A minibinder and its mutants against an SRPBCC domain-containing protein

The target was an SRPBCC domain-containing protein from Mycenaceae.

Target sequence, possibly one domain of the protein: MPVTRSVPKEGEWPTYFSTSVVINAPRQKVWDALVDFPAYAKWNPYLRESTLLDASKKPTLPGHEIVQGNYVALKAQMPPTLDDSVKPRGMTELVKHVDPQRQLAWGSHLPGWLFGAEHWNVLSDVPGGGTKFEIIAVFSGAGPYVMLRLMSLRQPFTEAIQGMAEGLKTRCEQSS

Starting binder sequence: PELNENGLTEAEQKARYRRTIAVLGPEWFASLARLDRLERSAARNGDTSPATKKAISDTEKKAIRLFQIMYDLAEKN

Co-folded model of the target and the binder:
């Protein structure tokens, strides 16, 4: 029962999405913004609300550090916007991997035949003191068929994760 | 034992949930099989009639709706 996870590679899952940006901020600052779930609505046009939950799906106490087995309650918006003219969709996701300041992944806890999903947030240093922020999203089961074949959501989802990545960049590059 | 807003224990709620998924899952797969049959038959026969297009569209809508229902139920428990 491995608790250590690797970032998904293209080809390992039926469906793979990836986007990246370079953020002109230290990796710790980017990480702090990424795990500041109550503030997501201020910068994240894709995930309009986020709340960190403990393993019993109850709100965490102040000062709680995110760990594998926690949950996040999210409200996702496609198309991505910072206004609330579009009604976001609520979901609760399982925190599947935490490597502080480097990797944070959450994903579906639904049956894999129905909707397998993982969202990986990956941080790495770049020369000159910036941070590369990469989002990798992978899907399996009935979900990709419905999303891509029947609902034509490939481009809206691509835009959503691009919006999140650019939003985090803007958030972290402000007020220094 | 504690009862939820539906008058069910946690165990009863999960059992009802599993029974519902056990019905909806096969229905979803059946809708995909029907879609495949309709699309293959239409292609084989060169059938572009409004009736055939509506049957395909209705089957697609059913598959989407069943998936959404199952997704929402699974998210609740």
């Amino acid at each position: 029962m491995p608790v250590t996870r690797s970032v998904p590679k293209e080809g390992e899952w039926p469906t793979y999405f990836s986007t990246s940006v370079v953020i002109n901020a230290p990796r710790q600052k980017v990480w702090d913004a990424l795990v500041d779930f109550p503030a997501y609505a201020k910068w994240n046009p894709y995930l309009r609300e986020s709340t960190l939950l403990d393993a019993s799906k109850k709100p965490t106490l102040p000062g709680h550090e995110i760990v594998q087995g926690n949950y996040v309650a999210l409200k996702a918006q496609m198309p991505p916007t910072l206004d609330d003219s579009v009604k976001p969709r609520g979901m609760t996701e399982l925190v599947k991997h935490v490597d502080p300041q480097r990797q944070l992944a959450w994903g579906s806890h639904l049956p894999g035949w129905l909707f397998g999903a993982e969202h990986w947030n990956v941080l790495s240093d770049v020369p000159g003191g910036g941070t590369k922020f990469e989002i990798i999203a992978v899907f399996s089961g009935a979900g990709p068929y419905v999303m891509l074949r029947l609902m034509s959501l490939r481009q809206p989802f691509t835009e959503a994760i691009q919006g999140m990545a650019e939003g985090l960049k803007t958030r972290c590059e402000q007020s220094s | 034992p504690e009862l939820n807003e539906n008058g069910l224990t946690e165990a009863e709620q999960k059992a009802r949930y599993r029974r519902t998924i056990a019905v909806l899952g096969p229905e979803w797969f059946a809708s995909l099989a029907r879609l495949d049959r309709l699309e293959r038959s239409a292609a084989r026969n060169g059938d572009t009639s409004p009736a055939t297009k509506k049957a395909i569209s209705d089957t697609e809508k059913k598959a989407i709706r069943l998936f959404q229902i199952m997704y929402d139920l699974a998210e609740k428990n």

All structures and binding outcomes here were computed, and no measured affinities support them.

The first mutant was K53R+Q68L, both in the binder's second helix, where neither K53 nor Q68 had a lasting contact with the target. Predicted affinity was higher, and this became the parent sequence. R53 also lacked a stable partner, while L68 grazed target R89. Leucine may have suited the nonpolar stem of that arginine, but the contact was marginal and neither substitution was tested alone.

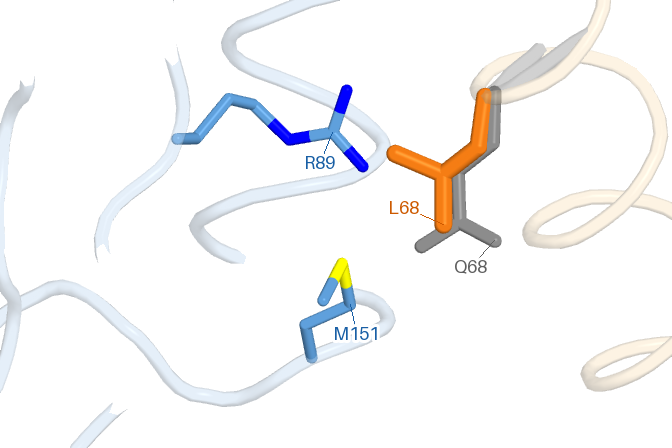
Q68L is shown with the old side chain in gray, the new one in orange, and target R89 and M151 in blue. In every panel, a dashed line is a polar contact in that particular model; the discussion ignores those that don't recur across predictions.

E39D shortened a glutamate in the first helix that formed a salt bridge with target R149. Predicted affinity was essentially unchanged, and the parent sequence was kept. D39 made no persistent contact, probably because aspartate, one methylene shorter, could not reach. The bridge therefore seemed to contribute little, as is common when water competes for both charges.

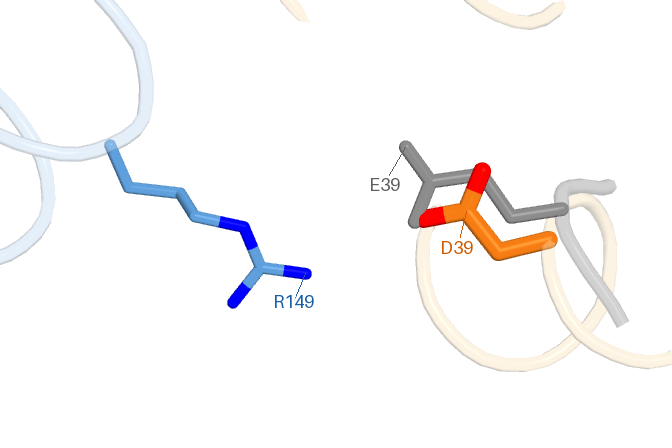
E39D is shown with target R149.

I21D put an acid in place of a first-helix isoleucine that lay against target W113. The result was a large predicted loss, so I21 stayed. D21 still touched W113 and even formed a hydrogen bond to it. Drawing a carboxylate out of water to sit beside a largely nonpolar ring is costly, and the new bond probably did not repay that cost. An added contact need not improve an interface.

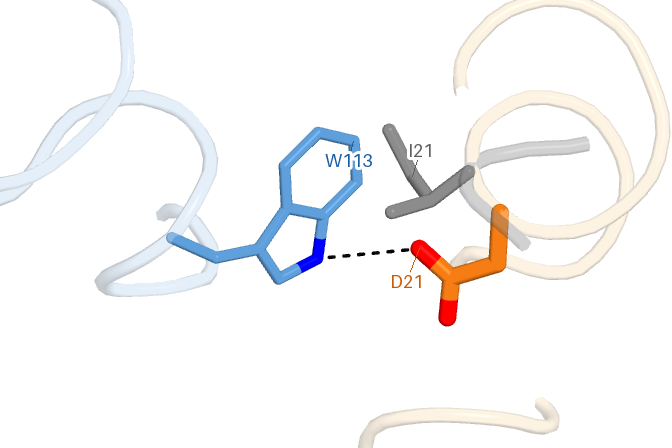
I21D is shown at target W113, with the old binder superimposed on the new pose.

I21Y+F67V changed the same W113 contact along with binder F67, which sat in the second helix against target L114, A142, G143 and V146. The modelled interaction got much weaker, and the pair was dropped. The binder could not be placed reliably, leaving no new contacts to interpret. Valine may have left much of the phenyl ring's space empty, although the tyrosine could also have contributed.

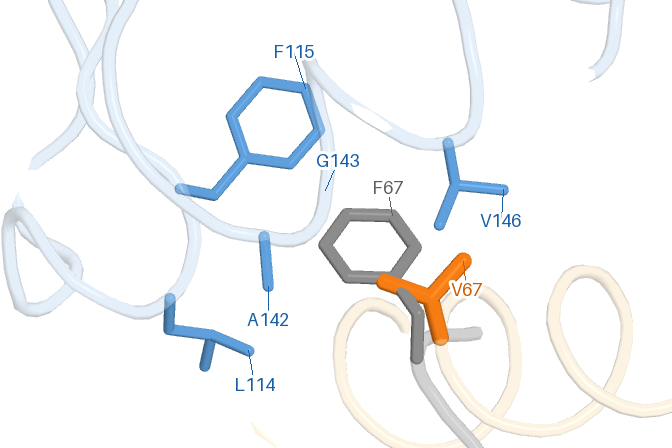
F67V is shown among target L114, F115, A142, G143 and V146.

In L32G+A63Y, the replaced leucine had rested on target Y145 from the first helix, and the alanine had just reached target L150 from the second. This mutant was far inferior by the score and was set aside. No dependable binding arrangement emerged. Glycine removes packing and tends to destabilize helices, while tyrosine needs much more room than alanine, so either could have been responsible.

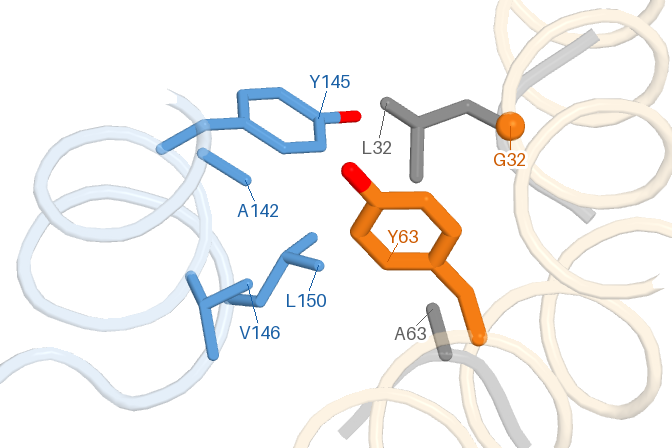
L32G+A63Y is shown with target A142, Y145, V146 and L150.

F67N+L68S introduced small polar side chains where F67 met the target patch around L114 and V146 and where L68 brushed target R89. Predicted affinity was much lower, and the parent sequence stood. The mutant's position on the target was uncertain. Asparagine would be expected to cover a nonpolar patch poorly, but its effect could not be separated from that of the serine.

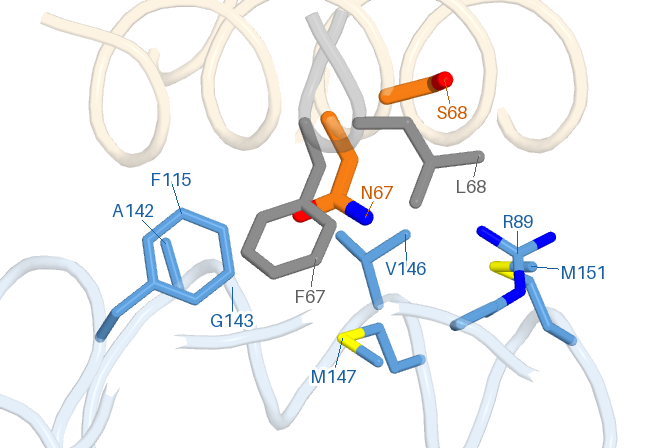
F67N+L68S is shown with target R89, F115, A142, G143, V146, M147 and M151.

A74Q lengthened a residue near the end of the second helix that touched target L110. Predicted affinity stayed about level, and alanine was retained. Q74 kept the L110 contact. Elsewhere, binder W28 picked up target W113, L114 and G143, while binder L32, E39 and F67 lost their respective contacts with target Y145, R149 and A142. The flexible glutamine seemed to be accommodated by a rearrangement whose gains and losses roughly cancelled.

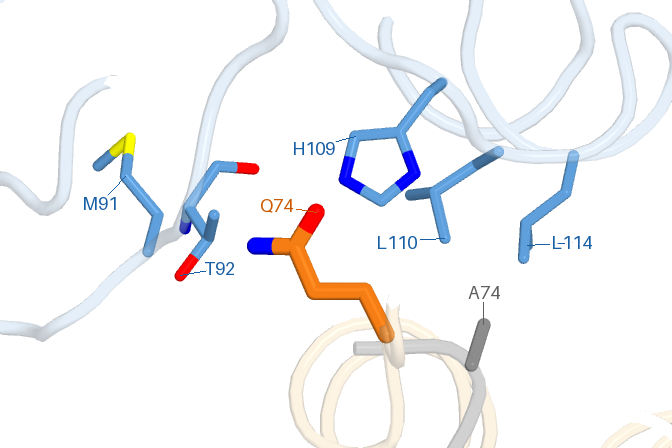
A74Q is shown with target M91, T92, H109, L110 and L114.

E39A+F67R replaced both the acid paired with target R149 and the ring lying on target L114, A142, G143 and V146. A large predicted loss followed, and neither substitution was kept. The model gave no trustworthy complex. Because E39D had given up the salt bridge without evident cost, the likelier cause was arginine bringing a charge into a nonpolar site.

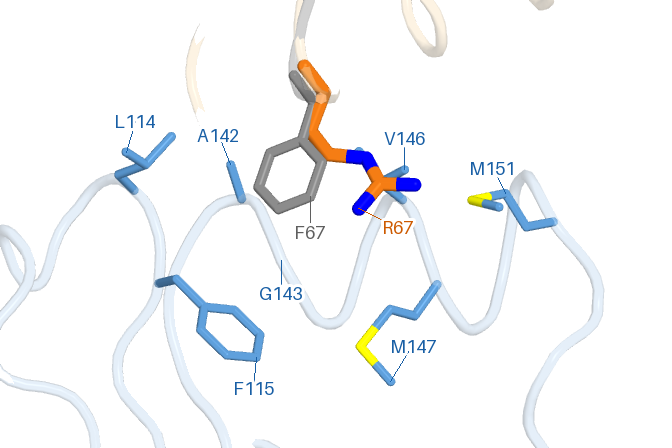
F67R is superimposed on the earlier design's pose, with target L114, F115, A142, G143, V146, M147 and M151.

F67I exchanged that same ring for another hydrophobic side chain. Predicted affinity was far lower, so phenylalanine remained. Again the binder had no well-defined placement, and this time a single substitution was responsible. Hydrophobicity alone was apparently insufficient. Target A142 and G143 have little side-chain bulk, and a flat ring may lie over them in a way that the shorter, branched isoleucine cannot.

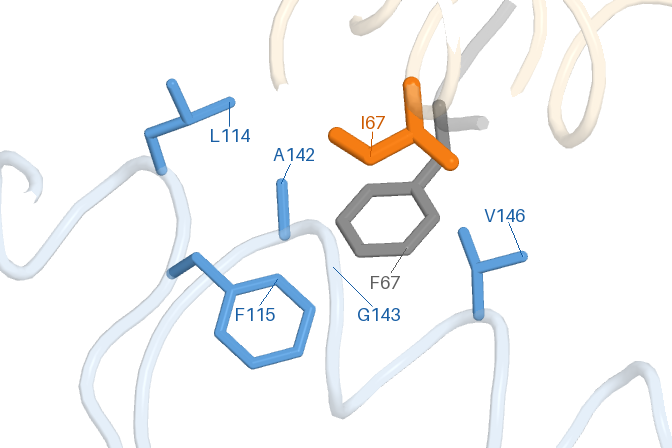
F67I is shown among target L114, F115, A142, G143 and V146.

E75V altered a glutamate near the binder's C terminus that hydrogen-bonded to the backbone of target T92 and leaned on target L110. The modelled interaction got weaker, and the parent sequence was unchanged. V75 made only glancing contacts with target G90, M91 and L110. Its short side chain cannot form hydrogen bonds, so the loss plausibly reflected both the missing bond and looser packing.

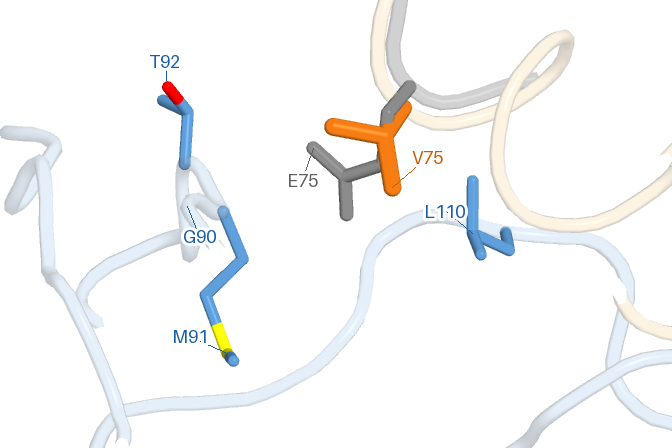
E75V is shown with target G90, M91, T92 and L110.

F67Y+A74K added a hydroxyl to the ring facing target L114, A142, G143 and V146, and put lysine at the alanine beside target L110. The mutant was markedly inferior by the score and went no further. Its binding geometry could not be established. The hydroxyl may have lacked room or a polar partner, but a lysine charge beside leucine could also have been unfavorable.

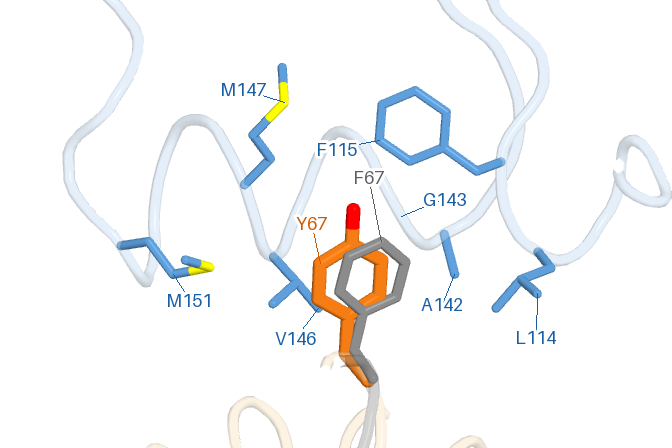
F67Y is shown with target L114, F115, A142, G143, V146, M147 and M151.

L68F+E75Q changed the leucine that skimmed target R89 and the glutamate that engaged target T92 and L110. It brought a predicted gain and became the parent sequence. F68 lay against target R89 and M151, while Q75 preserved the T92 backbone bond and contacted target M91 as well as L110. Aromatic rings pair well with arginine and methionine, and glutamine retains the reach and hydrogen bonding that valine lacked. Either substitution, or both, could have supplied the gain.

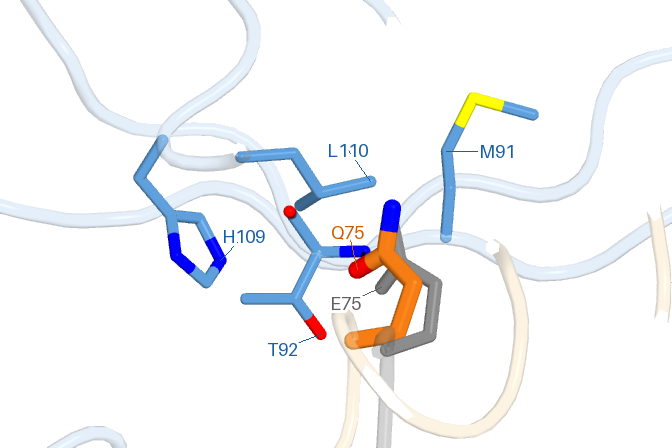
E75Q is shown with target M91, T92, H109 and L110.

F68D+A74L replaced the ring now touching target R89 and M151, together with the alanine on target L110. Predicted affinity was lower, and both substitutions were discarded. D68 formed a salt bridge with R89 but gave up M151, and L74 met target P111 instead of L110. Binder W28 gained contacts, while binder L32 lost target Y145 and binder F67 lost target A142. The new charge pair apparently did not offset the altered packing, though the loss could not be assigned to one position.

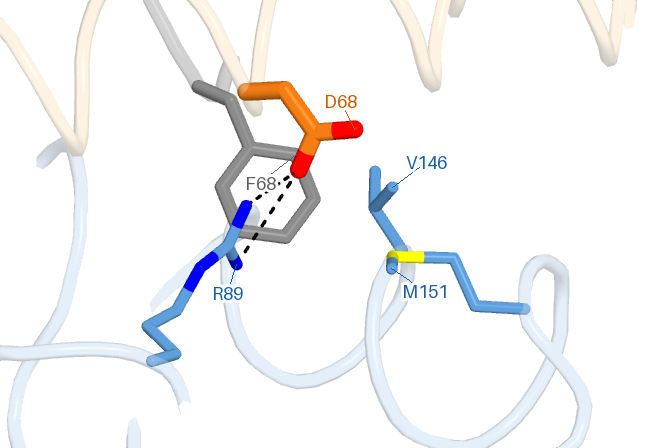
F68D is shown with target R89, V146 and M151.

G25R gave a long side chain to a first-helix position that had only faint contact with target W113. The modelled interaction got stronger, and R25 entered the parent sequence. The arginine settled against W113, while binder I21 lost its contact with that ring. Arginine can cover tryptophan with its aliphatic stem and flat, positively charged tip, which may explain the gain. Replacing glycine may also have steadied the helix.

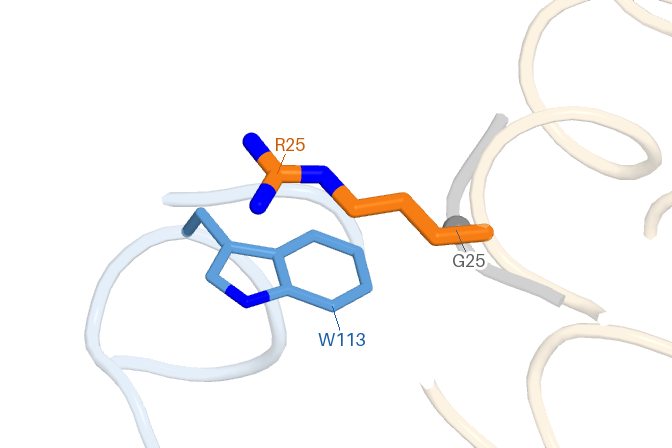
G25R is shown with target W113.

R25G+A74Y took that arginine off target W113 and placed tyrosine at the alanine next to target L110. The predicted loss was large, and the parent sequence kept R25 and A74. G25 scarcely reached W113, whereas Y74 spread across target L110, P111 and L114. Binder F67 gained target F115, but binder Q75 lost L110. Undoing G25R presumably explained part of the loss, and its size suggested that the bulky tyrosine added a penalty despite its wider contacts.

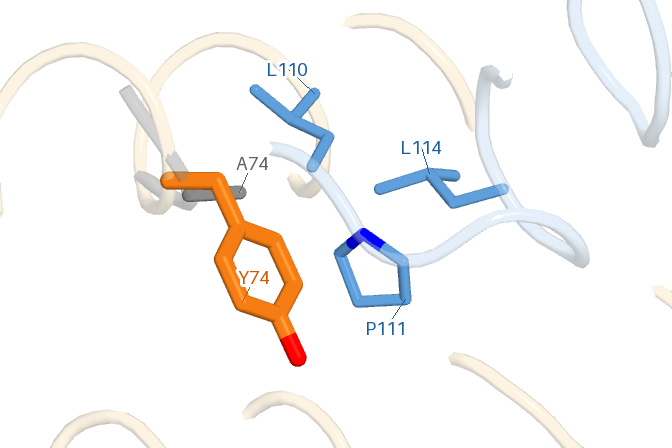
A74Y is shown with target L110, P111 and L114.

A74L then changed the alanine on target L110 with no accompanying substitution. This mutant was inferior by the score and was not adopted. L74 again contacted target P111 in place of L110. Binder I21 and W28 picked up target W113, W28 also reached target L114, and binder F67 lost target A142. Since glutamine had been tolerated here, size alone was an unlikely explanation. Branched leucine may have been less able to fit against L110.

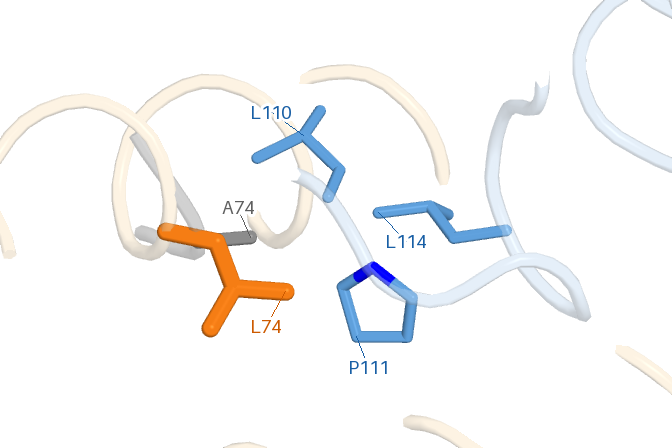
A74L is shown with target L110, P111 and L114.

E60K reversed the charge of a second-helix residue that lightly touched target L150. There was no appreciable predicted gain or loss, so the parent sequence remained. K60 had no consistent target partner, binder I21 regained target W113, and the bridge from binder E39 to target R149 disappeared. The result suggested that position 60 was peripheral, and again that the bridge mattered little.

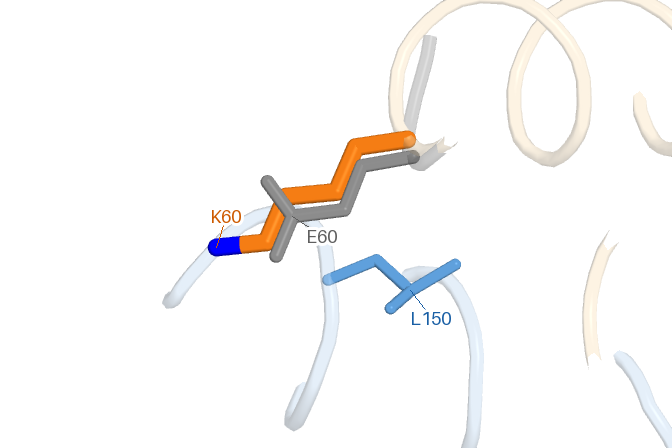
E60K is shown with target L150.

The best design overall carried G25R+K53R+Q68F+E75Q relative to the start, and its predicted affinity was much higher, with a confidently modelled interface.

Final binder sequence: PELNENGLTEAEQKARYRRTIAVLRPEWFASLARLDRLERSAARNGDTSPATRKAISDTEKKAIRLFFIMYDLAQKN

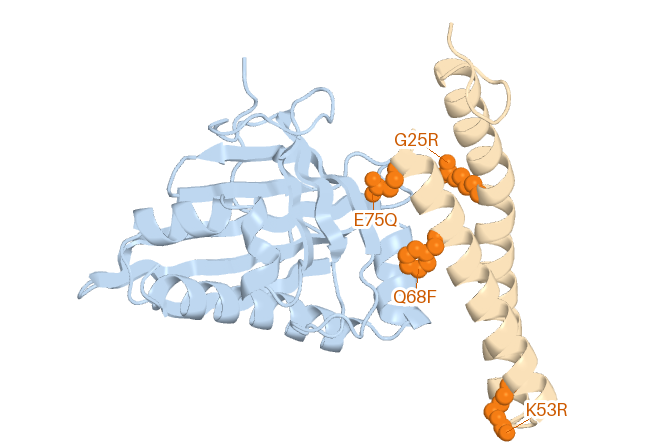
The whole final complex is shown with the target in pale blue, the binder in pale orange, and side chains that differ from the start as orange spheres.

Taken together, the predictions favored a largely nonpolar second-helix face built around binder F67, which covered target L114, A142, G143 and V146. Every mutant that replaced it suffered a large predicted loss, although only isoleucine was tested alone. Around it, binder I64 met target V146, L150 and M151, binder M70 met target W113 and L114, binder Y71 met target L110 and F115, and binder D72 paired with target R89. From the first helix, W28 touched target A142 and V146, and L32 touched target Y145. These supporting positions were never varied individually, so their preferences remained unsettled.

At target W113, the predictions favored arginine over glycine at binder position 25, and isoleucine over aspartate at 21. Along the second helix they favored phenylalanine at 68 together with glutamine at 75, where a side chain able to hydrogen-bond to the target T92 backbone appeared useful. Binder position 74 suited alanine and tolerated glutamine, while the salt bridge to target R149 seemed dispensable. The changes to avoid, by these predictions, were replacing F67, placing an acid at 21, shortening 75 to valine, and putting leucine or probably tyrosine at 74.